# Antibody mutations at the surface of a HicA family toxin

The surface covered by the binder had two parts: β-strands bearing valine, proline and threonine side chains, and a helical region bearing positively charged arginines. It belonged to a type II toxin-antitoxin system HicA family toxin from Methanomicrobiales, and the binder was an antibody Fv. Every structure and binding outcome described here was computed rather than measured.

Target sequence: MKFPHDVPQRKVLKAPGALRFEVVRRANHIALVRNNPGGTTTPLTMPNHPKLKGPTLRSICTQAGIPREEFLRVYEQS

Starting design: VH: QVQLVQSGAEVKKPGASVKVSCKASGYTFTDYNIHWVRQAPGQGLEWMGYIFIELDIIKYNEKFRGKATMTSDTSASTAYMELSSLRSDDTAVYYCARLGGLVFVFGYWGQGTTVTVSS VL: DIVMTQSPSTLSASVGDRVTITCKASQDIDEDLAWYQQKPGKAPKLLISDADSLESGVPSRFSGSGSGTEFTLTISSLQPDDFATYFCQQHYRQPLTFGQGTKLEIK

The predicted pose of the binder on its target:
């Protein structure tokens, strides 16, 4: 699966947002949270950089439990 | 200069509990998660989960849910893992570890804490 | 869970040899593979991330390659310090999983 390179942060944030992640802190890193239907909580952190690299995008999927295909689908629809 | 220093070895009877500590230094404790990894004697490594310290959120490997309880004390820059209802197959070295960056690979490791469960 | 299978389980070699250790994933994991070195009584040490990205301070005789389901760690000229156990680990999906290990022994 190939991810885009040097992607604007705002565009990357749309995919977690569409998957119900909410930003809870912006500092050196951006921390996000999703509250799951069963009562569990999924955390996500990403660098607070204007552009994000492919390995970082893959890491976001790993942290969030998001299939690569689902991330790309939501990302491309934005 | 990042260091993770763990508590000393423990010998326990079946049915007991143990709490392993992992004191962090050389960085801002709340900026990074602490992961726990175990290694049974002569075996490979198993990821147990992590605590997202900033928000106090725990992600368990489901294999260890109910066995392990992960906590932290931010004022002491220390993470803890408690193992309950110990059995002989819980005998292992338990490591705390931190990511080097955001990729889920472990650039920093504690020295390990040996937990031995014997009757 | 993604199963990581290493081969060989044990490898005997001499100082100066070129060795290759293989790691196979049970599904496509892109380049999301790391390699660790572990000596007896010590914590693992990260050598490589993202299949081929050498960690700072790791000697250049170590290299990694692969993508998808098959990955290799190569040591181009063994040094005495390199006799250890090596583990691969996928960082594609939780739960994170490790290979069973490859013990590199002196011949």
């Amino acid at each position: 699966m190939k991810f885009p390179h040097d992607v604007p942060q705002r565009k990357v944030l749309k995919a977690p947002g569409a998957l119900r992640f909410e930003v809870v802190r912006r500092a050196n890193h951006i921390a996000l949270v999703r509250n799951n239907p069963g009562g569990t909580t999924t955390p996500l952190t990403m660098p607070n950089h204007p552009k994000l690299k492919g390995p970082t995008l893959r890491s976001i999927c790993t942290q969030a439990g998001i299939p690569r295909e689902e991330f790309l689908r939501v990302y491309e629809q934005s | 200069q990042v260091q993770l220093v763990q508590s000393g070895a423990e010998v326990k009877k079946p049915g007991a509990s143990v709490k392993v500590s992992c004191k962090a230094s050389g960085y801002t404790f709340t900026d990074y998660n602490i992961h726990w990894v175990r290694q049974a004697p002569g075996q490979g490594l198993e990821w147990m989960g992590y605590i997202f310290i900033e928000l106090d959120i725990i992600k368990y490997n489901e294999k260890f849910r109910g066995k392990a309880t992960m906590t932290s004390d931010t004022s002491a820059s220390t993470a803890y893992m408690e193992l309950s209802s110990l059995r002989s197959d819980d005998t292992a070295v338990y490591y705390c570890a931190r990511l080097g960056g955001l990729v889920f690979v472990f650039g920093y490791w504690g020295q390990g804490t040996t937990v031995t469960v014997s009757s | 869970d993604i199963v990581m299978t290493q081969s060989p389980s044990t490898l005997s070699a001499s100082v100066g040899d070129r060795v290759t250790i293989t790691c196979k994933a049970s599904q496509d994991i892109d380049e999301d593979l790391a390699w660790y070195q572990q000596k007896p009584g010590k914590a693992p040490k990260l050598l490589i991330s993202d299949a081929d990205s050498l960690e700072s301070g790791v000697p250049s005789r170590f290299s990694g390659s692969g993508s998808g389901t098959e990955f290799t760690l190569t040591i181009s000229s063994l040094q005495p310090d390199d006799f250890a156990t090596y583990f691969c680990q996928q960082h594609y999906r939780q739960p994170l999983t490790f290979g069973q290990g490859t013990k590199l022994e002196i011949k």

Residues are numbered sequentially along each chain, and antibody residues are marked heavy or light. In the starting model, CDR-H2 lay on the strands, CDR-H3 spanned both regions, and the light chain faced the helices. Each candidate was made from the template, meaning the best design up to that point.

## Candidate 1

Heavy E54L and V103Q with light D32Y and R93Q were predicted to be severely damaging. In the template, heavy Glu54 formed a salt bridge with target Arg25, and light Asp32 paired with target Arg58 and Arg68, while the other two residues only grazed the toxin. The candidate could not be placed reliably. Removing acids opposite arginines was a plausible cause, although no mutation was isolated.

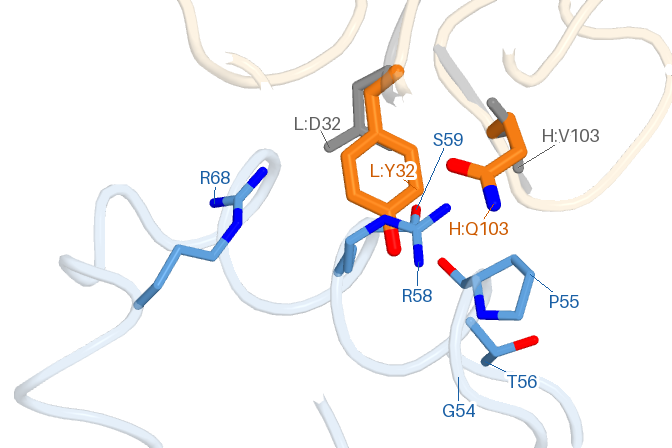
Light D32Y and heavy V103Q are overlaid on the template pose near target Arg58, Ser59 and Arg68, with old side chains gray, new ones orange and target residues blue. In every panel, a dashed line is a polar contact in that particular model; the text counts only contacts that most of the models share.

## Candidate 2

Heavy F52N was predicted to be tolerated, without a gain, so the template stayed. The phenylalanine had rested against target Pro43 and Thr45, whereas asparagine kept only Pro43. Heavy Leu55 shifted from target Val24 to Ala31, and light Gln94 lost its hydrogen bond to the target Thr62 backbone. The aromatic ring appeared dispensable.

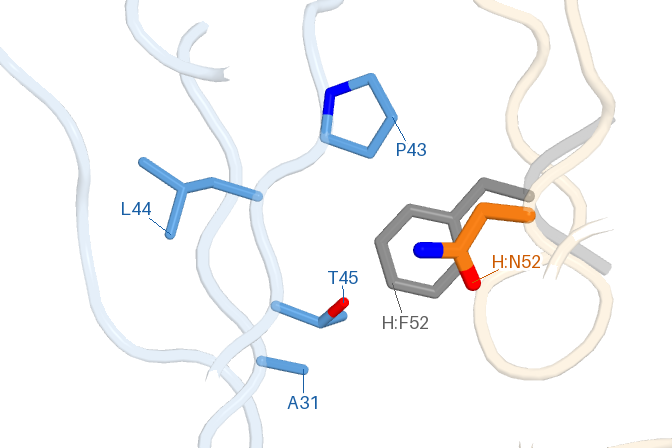
Heavy F52N is shown with target Ala31, Pro43 and Thr45.

## Candidate 3

With heavy L55I and light D28R, D32N and Q94Y, predicted affinity fell sharply. Heavy Leu55 had touched target Val24, light Gln94 had bonded to the target Thr62 backbone, and light Asp28 had lacked a stable partner. No dependable pose emerged. Neutralizing light Asp32 while adding positive charge may have suited target Arg58 and Arg68 poorly, but the effects could not be separated.

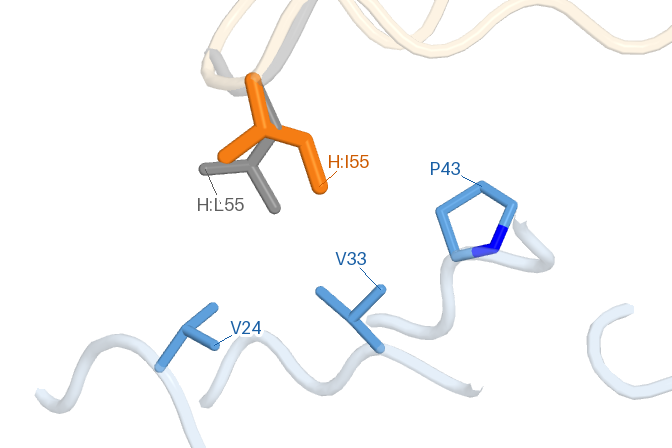
Heavy L55I is overlaid on the template pose beside target Val24, Val33 and Pro43.

## Candidate 4

Light Y92F gave a poorer predicted binder. The tyrosine had lain against target Arg68 and made backbone hydrogen bonds to target Thr62 and Arg68. Phenylalanine lacks only the hydroxyl and could in principle do the same, so these contacts did not explain the decline or the uncertain pose.

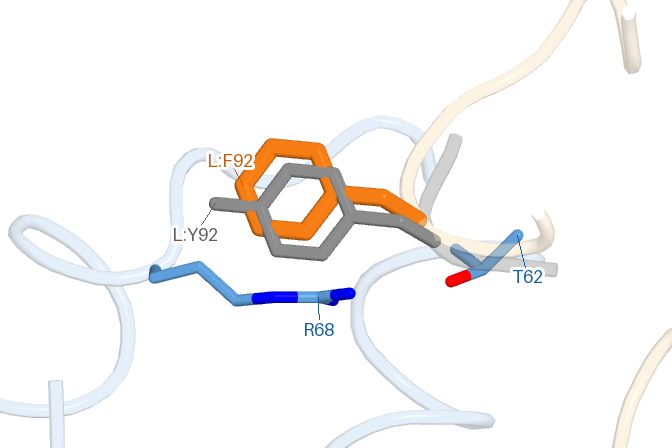
Light Y92F appears with target Thr62 and Arg68.

## Candidate 5

Heavy L102G was computed to be strongly unfavorable. This CDR-H3 leucine had packed against target Met46 and Pro47 while its backbone bonded to target Ser59. With glycine, the complex had no trustworthy arrangement. Removing the side chain entirely probably cost packing and loosened the loop.

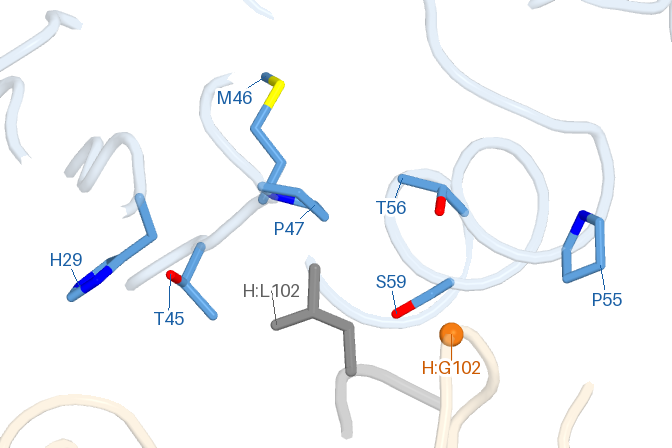
Heavy L102G is drawn with target Met46, Pro47 and Ser59.

## Candidate 6

Predicted affinity dropped steeply with heavy F52W. Phenylalanine had fitted against target Pro43 and Thr45, but the tryptophan candidate yielded no reliable pose. Since the smaller asparagine had been tolerated, the double ring was probably too bulky for this spot on the strands.

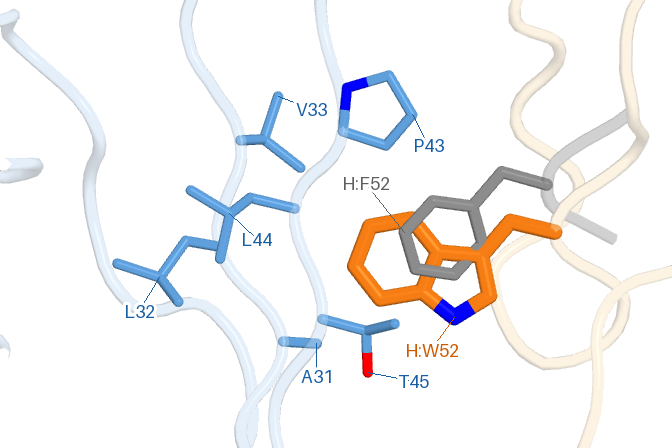
Heavy F52W is shown beside target Val33, Pro43 and Thr45.

## Candidate 7

Heavy F52L and I57L with light D30G and Y92E were predicted to be damaging. The original heavy residues had covered target Thr41, Pro43 and Thr45, light Asp30 had bonded to the target Met1 backbone, and light Tyr92 had leaned on target Arg68. The new binding geometry was uncertain, and with both regions altered, no single cause could be assigned.

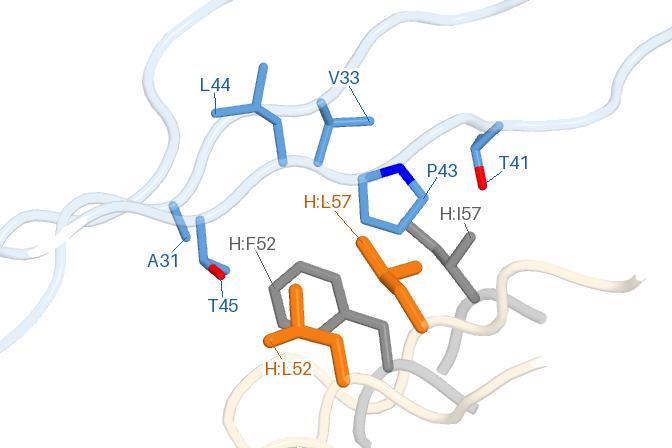
Heavy F52L and I57L appear with target Thr41, Pro43 and Thr45.

## Candidate 8

Light H91F was computed to be unfavorable. The histidine had bonded to target Thr62 through its backbone, which phenylalanine also possesses, yet the candidate could not be positioned with confidence. The contacts offered no explanation, though this CDR-L3 site may prefer a polar side chain.

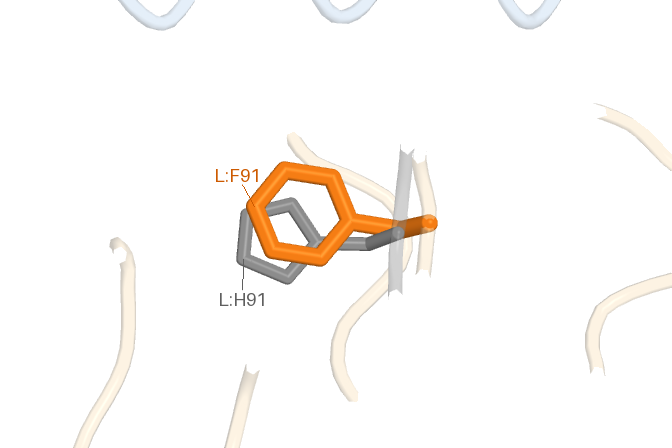
Light H91F is shown with no target residue close enough to draw.

## Candidate 9

Heavy F52H, G101D and L102T with light H91K were predicted to be advantageous, and this candidate became the template. Heavy His52 stayed against target Pro43 and hydrogen-bonded to target Thr45, which a phenylalanine side chain cannot do. Heavy Asp101, like the glycine before it, had no stable partner, and heavy Thr102 did not retain the leucine's contacts. Light Lys91 preserved the backbone bond to target Thr62. Elsewhere, light Glu31 gained packing against target Arg58, and light Asp50 against target Pro55. The gain could be credited only to the four mutations together.

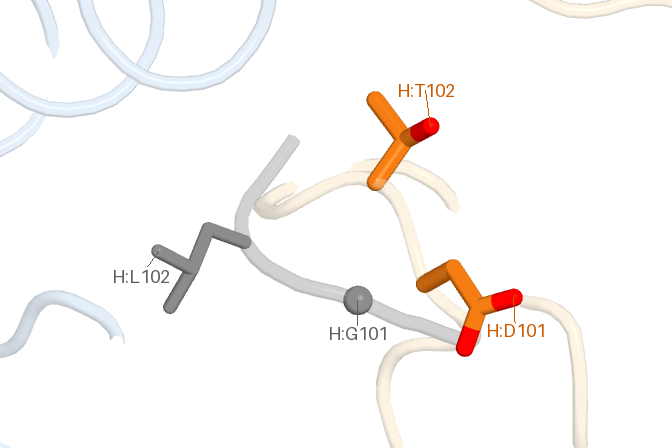
Heavy L102T and G101D are shown with the old binder overlaid on the new pose and no target residue within drawing range.

## Candidate 10

Heavy E54M left predicted affinity about level and was not carried forward. Methionine still lay along target Arg25 but could not form the salt bridge, while heavy Asp101 gained a hydrogen bond to target His29. Either the bridge contributed little or the new bond offset its loss.

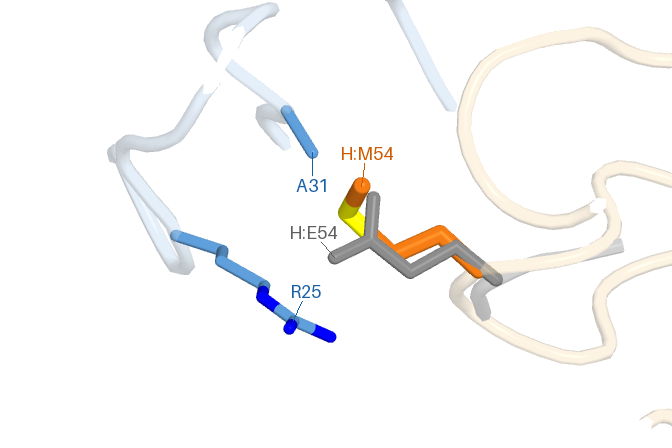
Heavy E54M is drawn with target Arg25 and Ala31.

## Candidate 11

Heavy F104V with light D32Y, K91F and L96D produced a far poorer predicted binder. Heavy Phe104 had covered target Thr62 and Gln63, light Lys91 and Leu96 had respectively bonded to and brushed that threonine, and light Asp32 had bridged target Arg58 and Arg68. No credible pose remained. Every candidate replacing light Asp32 had fared very badly, suggesting that its charge mattered, although it was never mutated alone.

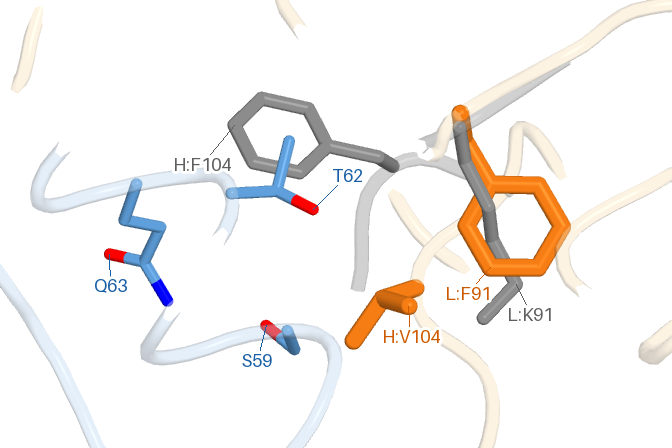
Heavy F104V and light K91F are overlaid on the template pose near target Ser59, Thr62 and Gln63.

## Candidate 12

Light E31D lowered predicted affinity. Glutamate had both packed against target Arg58 and formed a salt bridge with it, whereas aspartate scarcely reached it. Light Asp50 also lost its packing with target Pro55. Because the charge was unchanged, the shorter side chain was the likely cause.

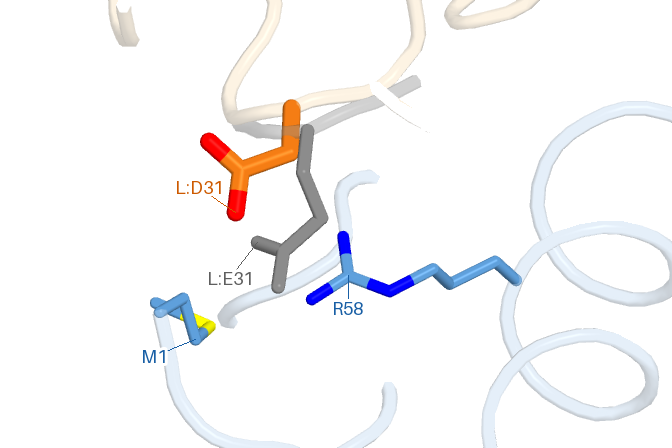
Light E31D appears with target Met1 and Arg58.

## Candidate 13

Heavy V103H was computed to be roughly neutral, and the template was kept. Valine had only skimmed target Ser59, and histidine found no lasting contact. Heavy Leu55 gained packing with target Pro43, while light Glu31 lost its packing with target Arg58. The mutated position seemed to contribute little in this template.

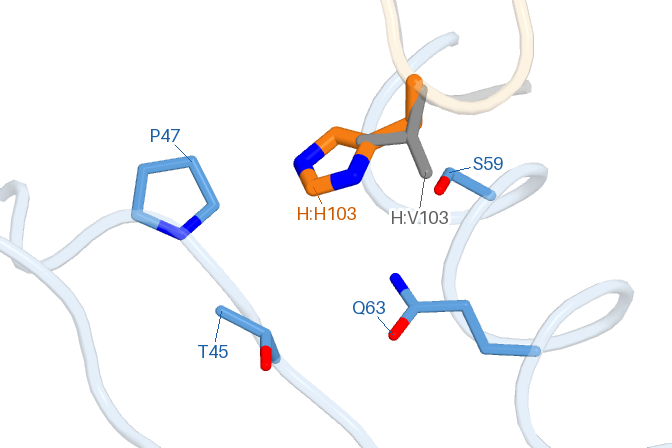
Heavy V103H is shown with target Thr45, Pro47, Ser59 and Gln63.

## Candidate 14

Heavy Y32D with light E31K, R93K and L96I was predicted to be highly damaging. Heavy Tyr32 had rested on target His29 and light Glu31 had paired with target Arg58, while light Arg93 and Leu96 had been marginal to the interface. The pose was unresolved. Charge reversal opposite the arginine and loss of the ring were both plausible contributors.

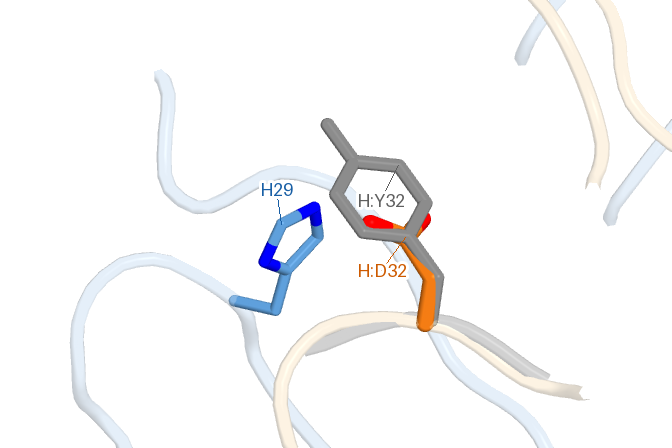
Heavy Y32D is overlaid on the template pose beside target His29.

## Candidate 15

With heavy G100L, predicted affinity rose greatly, and the candidate became the template. Neither glycine nor leucine made a persistent target contact. However, neighboring heavy Asp101 gained a hydrogen bond to target His29, and heavy Thr102 gained packing with target Thr45 and Met46. Leucine allows less backbone freedom than glycine, so it may have held CDR-H3 in a shape that fitted the strands.

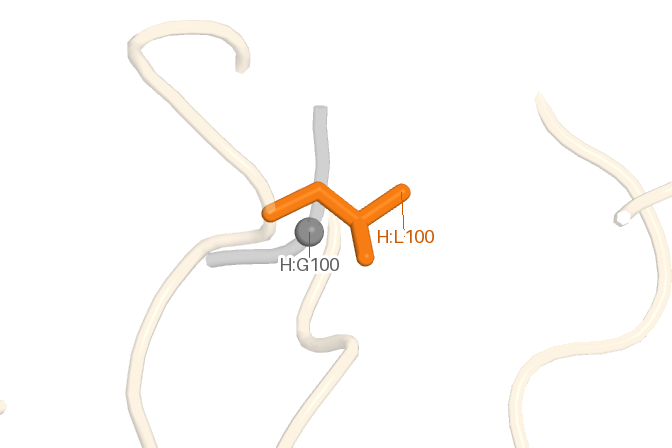
Heavy G100L is shown with no target residue near enough to include.

## Candidate 16

Heavy E54K was computed to be unfavorable. Lysine still lay against target Arg25, but like charges now replaced the salt bridge. Contacts also shifted around target Arg58, which exchanged a salt bridge with light Asp50 for one with light Asp30 and was no longer close to light Lys91. Given that methionine had been tolerated in the previous template, repulsion was a likelier cause than loss of the acid alone.

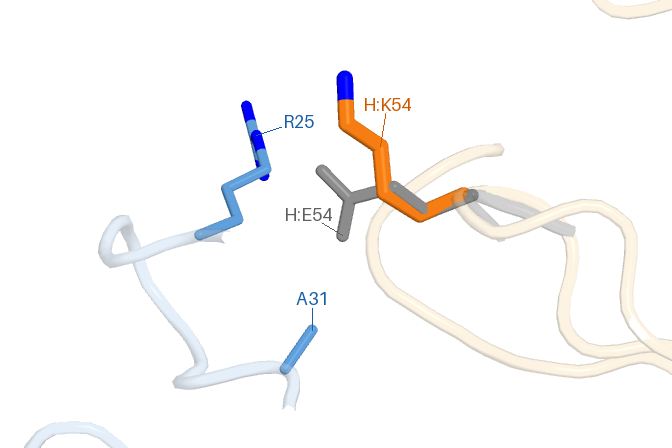
Heavy E54K appears with target Arg25 and Ala31.

## The final design and the target's preferences

Candidate 15 was the best overall and a far better predicted binder than the starting design. It carried heavy F52H, G100L, G101D and L102T, together with light H91K.

Final design: VH: QVQLVQSGAEVKKPGASVKVSCKASGYTFTDYNIHWVRQAPGQGLEWMGYIHIELDIIKYNEKFRGKATMTSDTSASTAYMELSSLRSDDTAVYYCARLLDTVFVFGYWGQGTTVTVSS VL: DIVMTQSPSTLSASVGDRVTITCKASQDIDEDLAWYQQKPGKAPKLLISDADSLESGVPSRFSGSGSGTEFTLTISSLQPDDFATYFCQQKYRQPLTFGQGTKLEIK

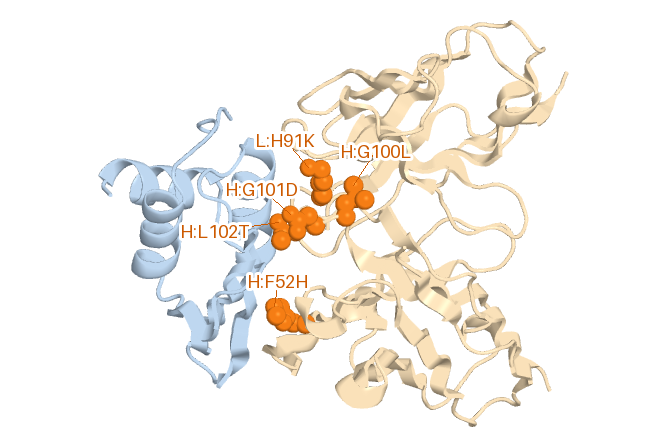
The final complex is shown with the target pale blue, the binder pale orange and the side chains differing from the start as orange spheres.

At the helices, the predictions favored an acidic light-chain surface. Light Glu31, Asp32 and Asp50 all paired with target Arg58, and light Asp32 also reached target Arg68. Glutamate suited light position 31 better than the shorter aspartate. The rings of heavy Phe104 and light Tyr92 supplied packing, while light Lys91, Tyr92 and Gln94 hydrogen-bonded to target Thr62.

On the strands, the favored design placed hydrophobic heavy Leu55 and Ile57 over target Val24, Thr41 and Pro43. Heavy position 52 accepted a side chain no larger than phenylalanine, with histidine bonding to target Thr45, and heavy position 54 accepted glutamate or methionine beside target Arg25. The clearest single gain came from leucine at heavy position 100, which apparently helped heavy Asp101 and Thr102 engage target His29, Thr45 and Met46.

The predictions disfavored tryptophan at heavy position 52, positive charge at heavy 54, glycine at heavy 102, and phenylalanine at light 91 or 92. Removing the acid at light 31 or 32 also appeared costly, although that evidence came only from combined mutations.